Biochemist: The target is an antibiotic biosynthesis monooxygenase from Actinomycetes: MVVFVNRLVLTGSAAELEQRYAKVADFMRAQDGIIRYRLLRSRKDPSVYFNVAEWTDQERFDRALKDPRFRSLLAPVLEVVTGEPYVTDVVLAGEAVQVG

The starting nanobody, numbered sequentially along its chain, is: QVQLQESGGGLVQSGGSLRLSCAASRNITSFYAIGWYRQAPGNQRELVASISKDGILRYVDSVKGRFTISRDIAENTVYLQMNSLNPEDTAVYYCKGIPFDESSTYEYWGKGTQVTVSS

Structural biologist: All structures and binding effects here are inferred by computation, not observed.

Biochemist: What does the first step, Tyr32Gln/Ile34Met/Asp101Glu, do?

Structural biologist: It ranks worse, so the start remains the parent. These edits fall in CDR1 and CDR3, but neither design docks convincingly, so contacts cannot explain the difference.

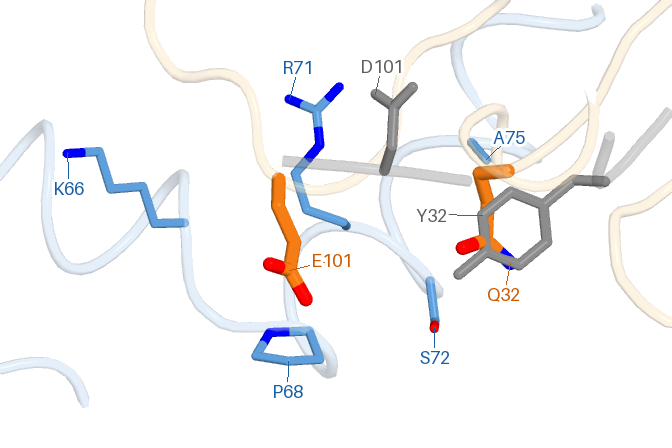
Tyr32Gln and Asp101Glu with target Arg71 and Ser72, showing old side chains in gray, new ones in orange and target residues in blue. Only one of the repeated predictions is pictured each time, with dashes for its possible hydrogen bonds; only those that persist from model to model count as bonds in the text.

Biochemist: And Ile98Met, in CDR3?

Structural biologist: Computed binding goes up sharply, making this the parent. A defined pose emerges, with Met98 against the target's helical Leu78 and Glu79. Flexible, unbranched methionine may settle more easily there in this version of the loop.

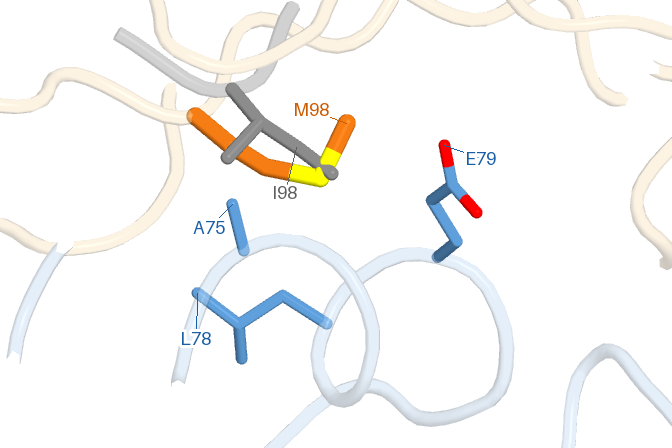
Ile98Met with target Ala75, Leu78 and Glu79.

Biochemist: What about Tyr32His/Lys96Leu/Phe100Tyr/Ser103Tyr?

Structural biologist: It ranks far worse, with no reliable pose. In the parent, binder Lys96 hydrogen-bonds to the backbone of target Leu78 and Val81, which leucine's side chain cannot do. Binder Tyr32 bonds to the backbone of target Pro68 and Ser72, perhaps beyond histidine's reach. No edit can be blamed individually.

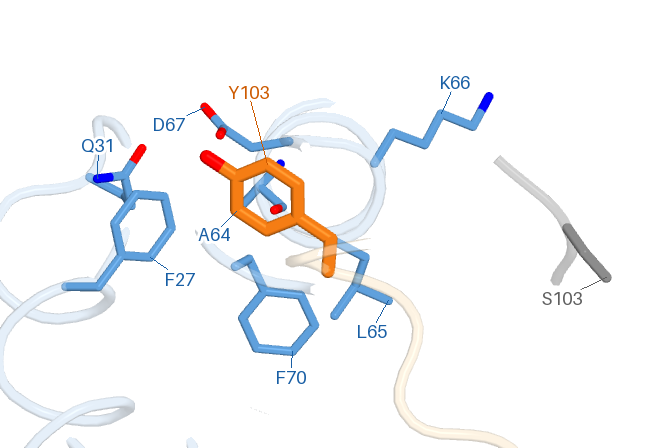
Ser103Tyr overlaid on the parent's pose, with target Leu65, Lys66 and Phe70.

Biochemist: How does Tyr32Ser/Arg58Tyr/Phe100Tyr/Glu107Val fare?

Structural biologist: Computed binding goes down steeply, and placement becomes uncertain. Replacing CDR2's Arg58 removes a positive charge near target Arg20. However, valine cannot reproduce Glu107's hydrogen bonds to target Thr82 and the Gly83 backbone, and serine offers much less packing surface than Tyr32. Those losses may dominate.

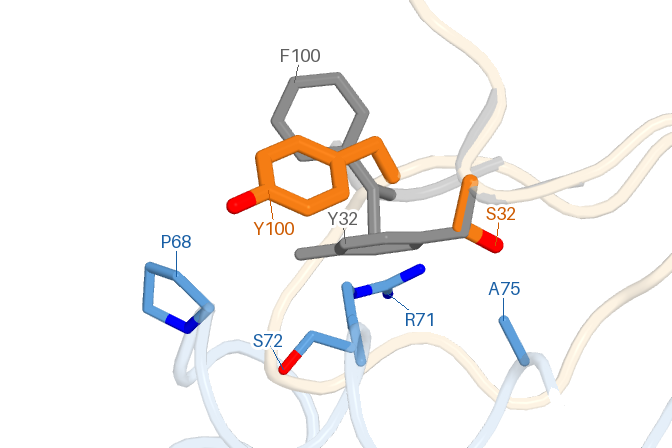
Tyr32Ser and Phe100Tyr on the parent's pose, with target Arg71, Ser72 and Ala75.

Biochemist: And Tyr32Gln/Glu102Asp/Thr105Val?

Structural biologist: This ranks much worse and lacks a dependable pose. Binder Thr105 has no lasting contact in the parent, and Glu102 only grazes target Lys66 and Arg71. The most visible loss is Tyr32's ring against target Arg71, Ser72 and Ala75, though it need not be the cause.

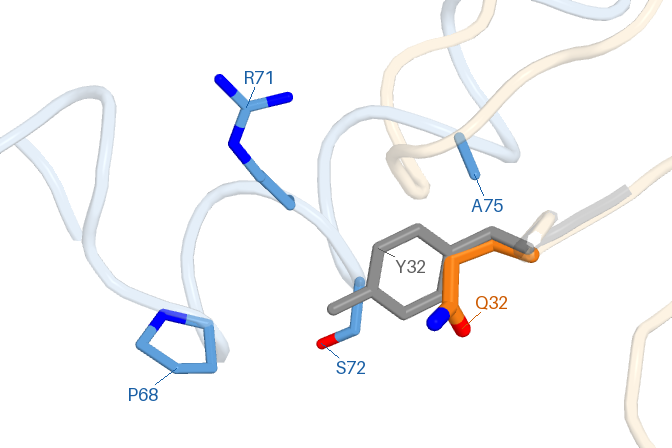
Tyr32Gln on the parent's pose, with target Arg71, Ser72 and Ala75.

Biochemist: What happens with Ser50Asp/Arg58Ser/Pro99Gln/Ser103Pro?

Structural biologist: Computed binding goes down a long way, leaving no clear pose. CDR2's Ser50 hydrogen-bonds to target Glu79, which aspartate would probably repel. Binder Ser103 bonds through its backbone to target Arg71, and proline could distort that stretch.

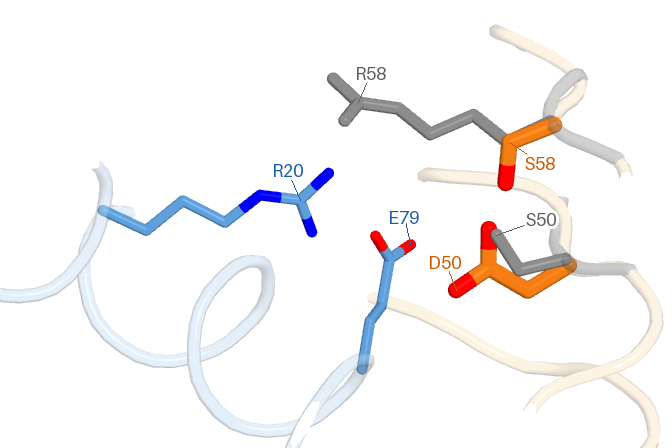
Arg58Ser and Ser50Asp on the parent's pose, with target Arg20 and Glu79.

Biochemist: What does Glu102Asp do alone?

Structural biologist: It ranks far worse, and the docking turns unreliable. The charge is unchanged and the side chain just one carbon shorter. Glutamate's faint contact with target Lys66 and Arg71 hardly explains this; the loop's shape may be sensitive here.

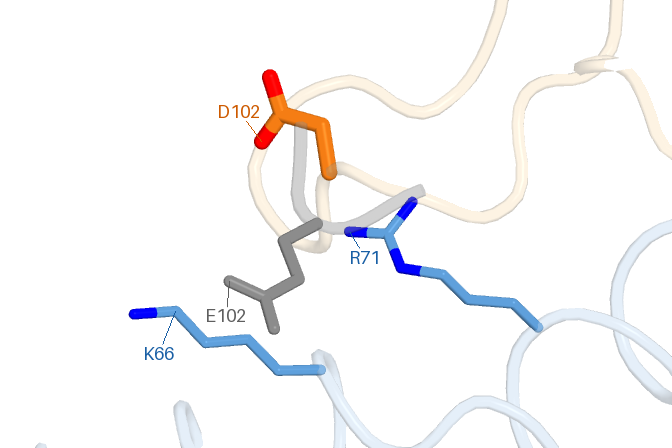
Glu102Asp on the parent's pose, with target Lys66 and Arg71.

Biochemist: How about Tyr32Gln/Ile34Met/Met98Ile?

Structural biologist: Computed binding goes down heavily, without a trustworthy pose. Binder Ile34 has no persistent contact to lose, but Tyr32's ring goes, as does the methionine against target Leu78 and Glu79. Undoing the edit that produced the pose plausibly contributes.

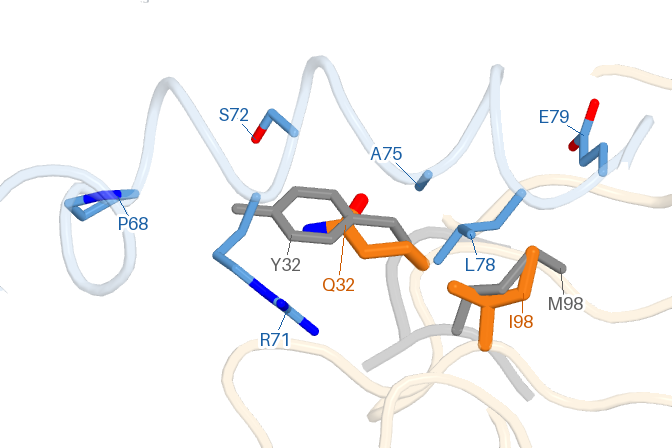
Tyr32Gln and Met98Ile with target Arg71, Leu78 and Glu79.

Biochemist: And Ser50Tyr/Phe100Tyr/Ser104Asn/Glu107Leu?

Structural biologist: The design ranks far worse and has no settled placement. Tyrosine may be too bulky where binder Ser50 meets target Glu79, while leucine cannot form Glu107's hydrogen bonds to the target strand. Binder Phe100 and Ser104 have little contact to give up.

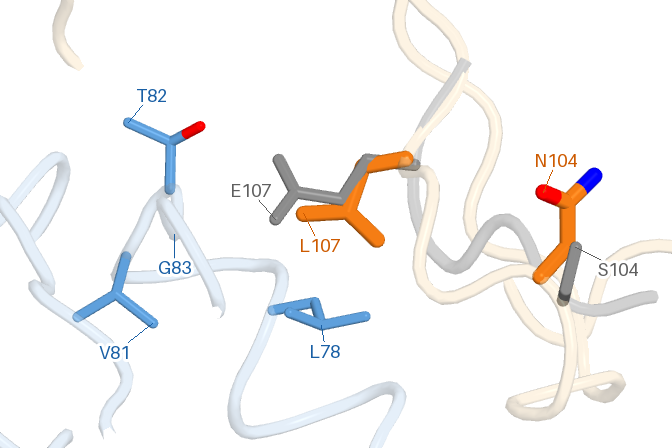
Glu107Leu and Ser104Asn on the parent's pose, with target Thr82 and Gly83.

Biochemist: What comes of Tyr32Asp/Arg58Glu/Ser103Gly/Tyr106Phe?

Structural biologist: Computed binding goes down greatly, and the pose is no longer credible. Glu58 could attract target Arg20, and phenylalanine keeps the ring that binder Tyr106 lays against target Leu65, Arg71 and Leu74. But Asp32 swaps a ring for a short acid, and Gly103 may loosen CDR3. Their effects cannot be separated.

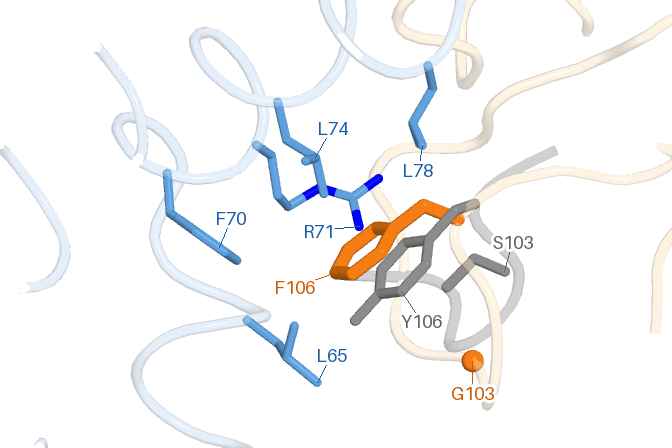
Tyr106Phe and Ser103Gly with target Leu65, Arg71 and Leu74.

Biochemist: And Tyr32Gln/Met98Ile/Thr105Val/Glu107Gln?

Structural biologist: It ranks much worse, with no convincing pose. Gln107 could still hydrogen-bond to target Thr82 and Gly83, but the binder also gives up Tyr32 and Met98, both of which rest on the target's helical surface.

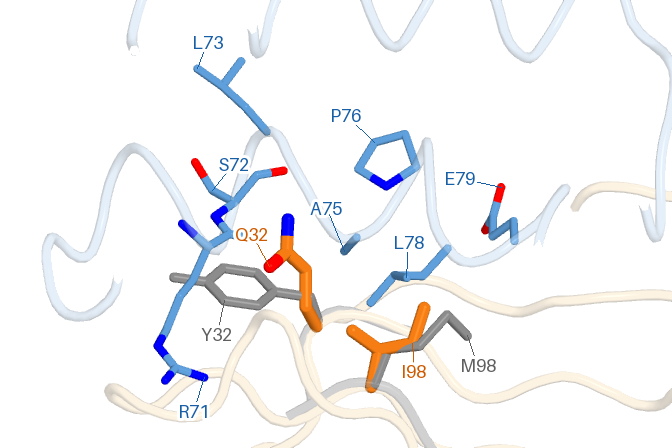
Tyr32Gln and Met98Ile on the parent's pose, with target Ser72, Ala75 and Leu78.

Biochemist: What about Met98Ile/Pro99Arg/Glu102Asp?

Structural biologist: Computed binding goes up substantially, and this becomes the parent. Binder Ile98 packs against target Ala75, Leu78 and Glu79, and Asp102's backbone hydrogen-bonds to target Arg71. Binder Phe100 gains target Leu65 and Leu74, and Ala33 meets target Glu79. Meanwhile, binder Tyr32, Asp101 and Tyr106 lose their respective contacts with target Pro68, Arg71 and Leu74.

Arg99 makes no lasting contact, so replacing proline may instead let CDR3 rearrange, though no variant tests that alone. Glu102Asp by itself ranks far worse, so context matters.

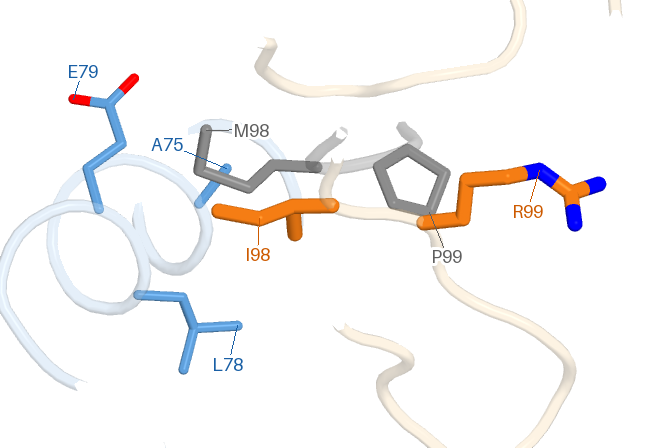
Met98Ile and Pro99Arg with target Ala75, Leu78 and Glu79.

Biochemist: How does Tyr32Arg/Phe100Ser/Asp102Asn/Ser104Val compare?

Structural biologist: It ranks far worse, and the pose becomes doubtful. Binder Phe100 now lies against target Leu65, Arg71, Leu74, Ala75 and Leu78, a largely hydrophobic patch that serine cannot cover. Arg32 also brings positive charge toward target Arg71. Either could contribute.

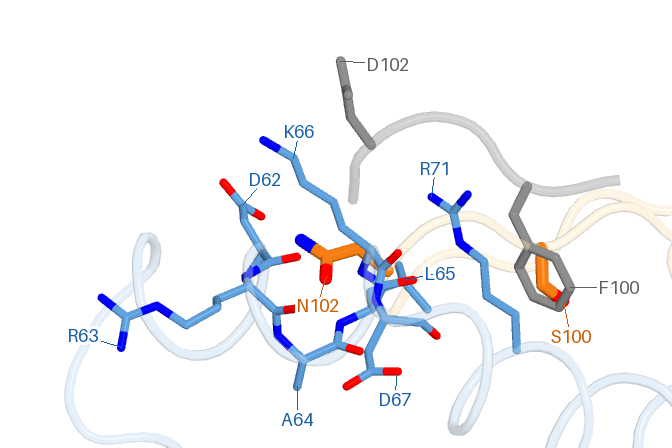
Phe100Ser and Asp102Asn on the parent's pose, with target Leu65, Lys66 and Arg71.

Biochemist: And Tyr32Ile/Ser104Thr/Glu107Leu?

Structural biologist: Computed binding goes down sharply, with no firm placement. Leucine again removes Glu107's hydrogen bond to the backbone of target Gly83, and branched isoleucine may fit poorly where Tyr32 meets target Arg71 and Ser72. Binder Ser104 only brushes target Leu65.

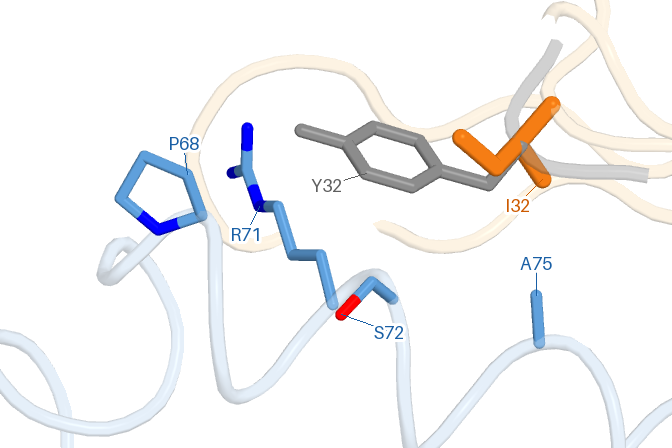
Tyr32Ile with target Arg71, Ser72 and Ala75.

Biochemist: What does Ser50Asn do?

Structural biologist: It ranks worse. Asparagine keeps the hydrogen bond to target Glu79, and binder Glu107 even gains one to target Thr82. The contacts therefore do not explain the decline; perhaps the smaller serine fits more comfortably.

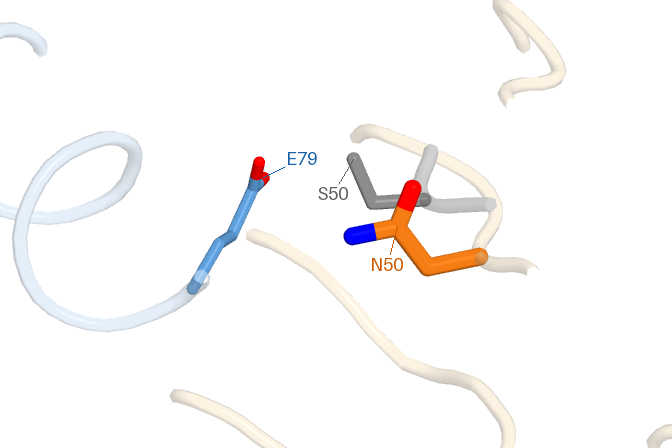
Ser50Asn with target Glu79.

Biochemist: How about Ala33Leu/Ile98Ser/Thr105Pro/Glu107Val?

Structural biologist: Computed binding goes down steeply, and no pose is dependable. All four positions touch the target in the parent. Leucine may crowd target Glu79, serine gives up Ile98's hydrophobic bulk, proline may bend the loop where Thr105 meets target Leu78, and valine cannot bond to target Gly83.

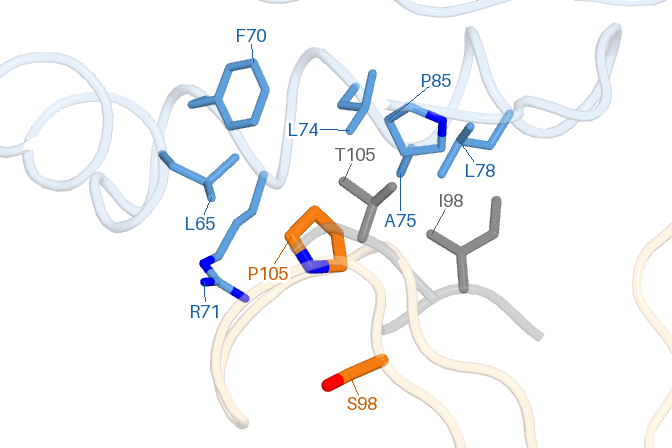
Thr105Pro and Ile98Ser with target Leu74, Ala75 and Leu78.

Biochemist: And Tyr32Gln/Ile34Met/Asp102Gly/Ser104Asp?

Structural biologist: This ranks better and becomes the parent. Binder Gln32 packs on target Arg71 and Ala75, where tyrosine meets Arg71 and Ser72. Gly102 keeps the backbone hydrogen bond to target Arg71, which needs no side chain. Binder Ser103 gains target Leu65, while Ile98 loses target Ala75. Met34 and Asp104 make no persistent contact.

The same CDR1 pair appears in earlier steps that rank worse, so the surrounding CDR3 probably matters, and no single edit earns the credit.

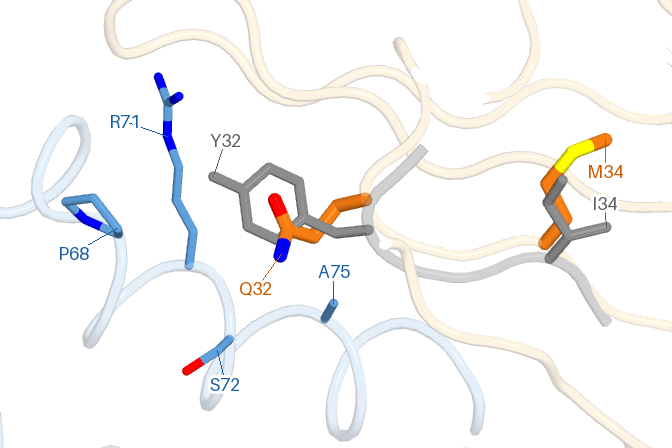
Tyr32Gln and Ile34Met with target Arg71, Ser72 and Ala75.

Biochemist: Which design is best overall?

Structural biologist: That one, which ranks far better than the start and has a confidently predicted interface: QVQLQESGGGLVQSGGSLRLSCAASRNITSFQAMGWYRQAPGNQRELVASISKDGILRYVDSVKGRFTISRDIAENTVYLQMNSLNPEDTAVYYCKGIRFDGSDTYEYWGKGTQVTVSS

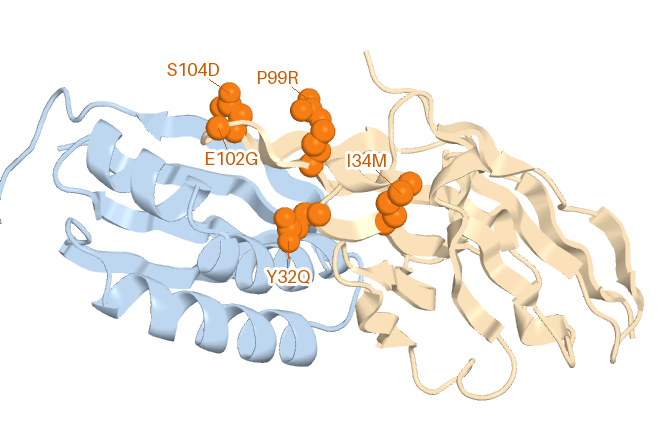
The final complex, with the target pale blue, the binder pale orange and side chains differing from the start as orange spheres.

Biochemist: So what does this target want from a binder?

Structural biologist: The predictions favor hydrophobic cover for target Leu74 and Leu78, surrounded by hydrogen bonds. Binder Phe100 supplies a ring, and position 98 takes isoleucine or methionine, depending on the loop. Gln32 and Thr105 add packing.

Among the polar contacts, they favor a small Ser50 at target Glu79, Lys96 at the backbone of target Leu78 and Val81, and Glu107 at that of target Gly83. Binder Gly102's backbone holds target Arg71, and Ser103 bonds to target Asp62. The framework contributes too, though no step tests it: Tyr37 meets target Thr11 and Glu79, Gln44 and Leu47 bond to the target backbone from Leu10 to Gly12, and Trp109 rests on target Thr82.

They disfavor enlarging Ser50 and, on the weaker evidence of combined edits, shrinking 98 or 100 to serine, making 96 or 107 hydrophobic, or putting proline at 103 or 105. Binder Arg58 still sits near the like-charged target Arg20, but no design replacing it ranks better.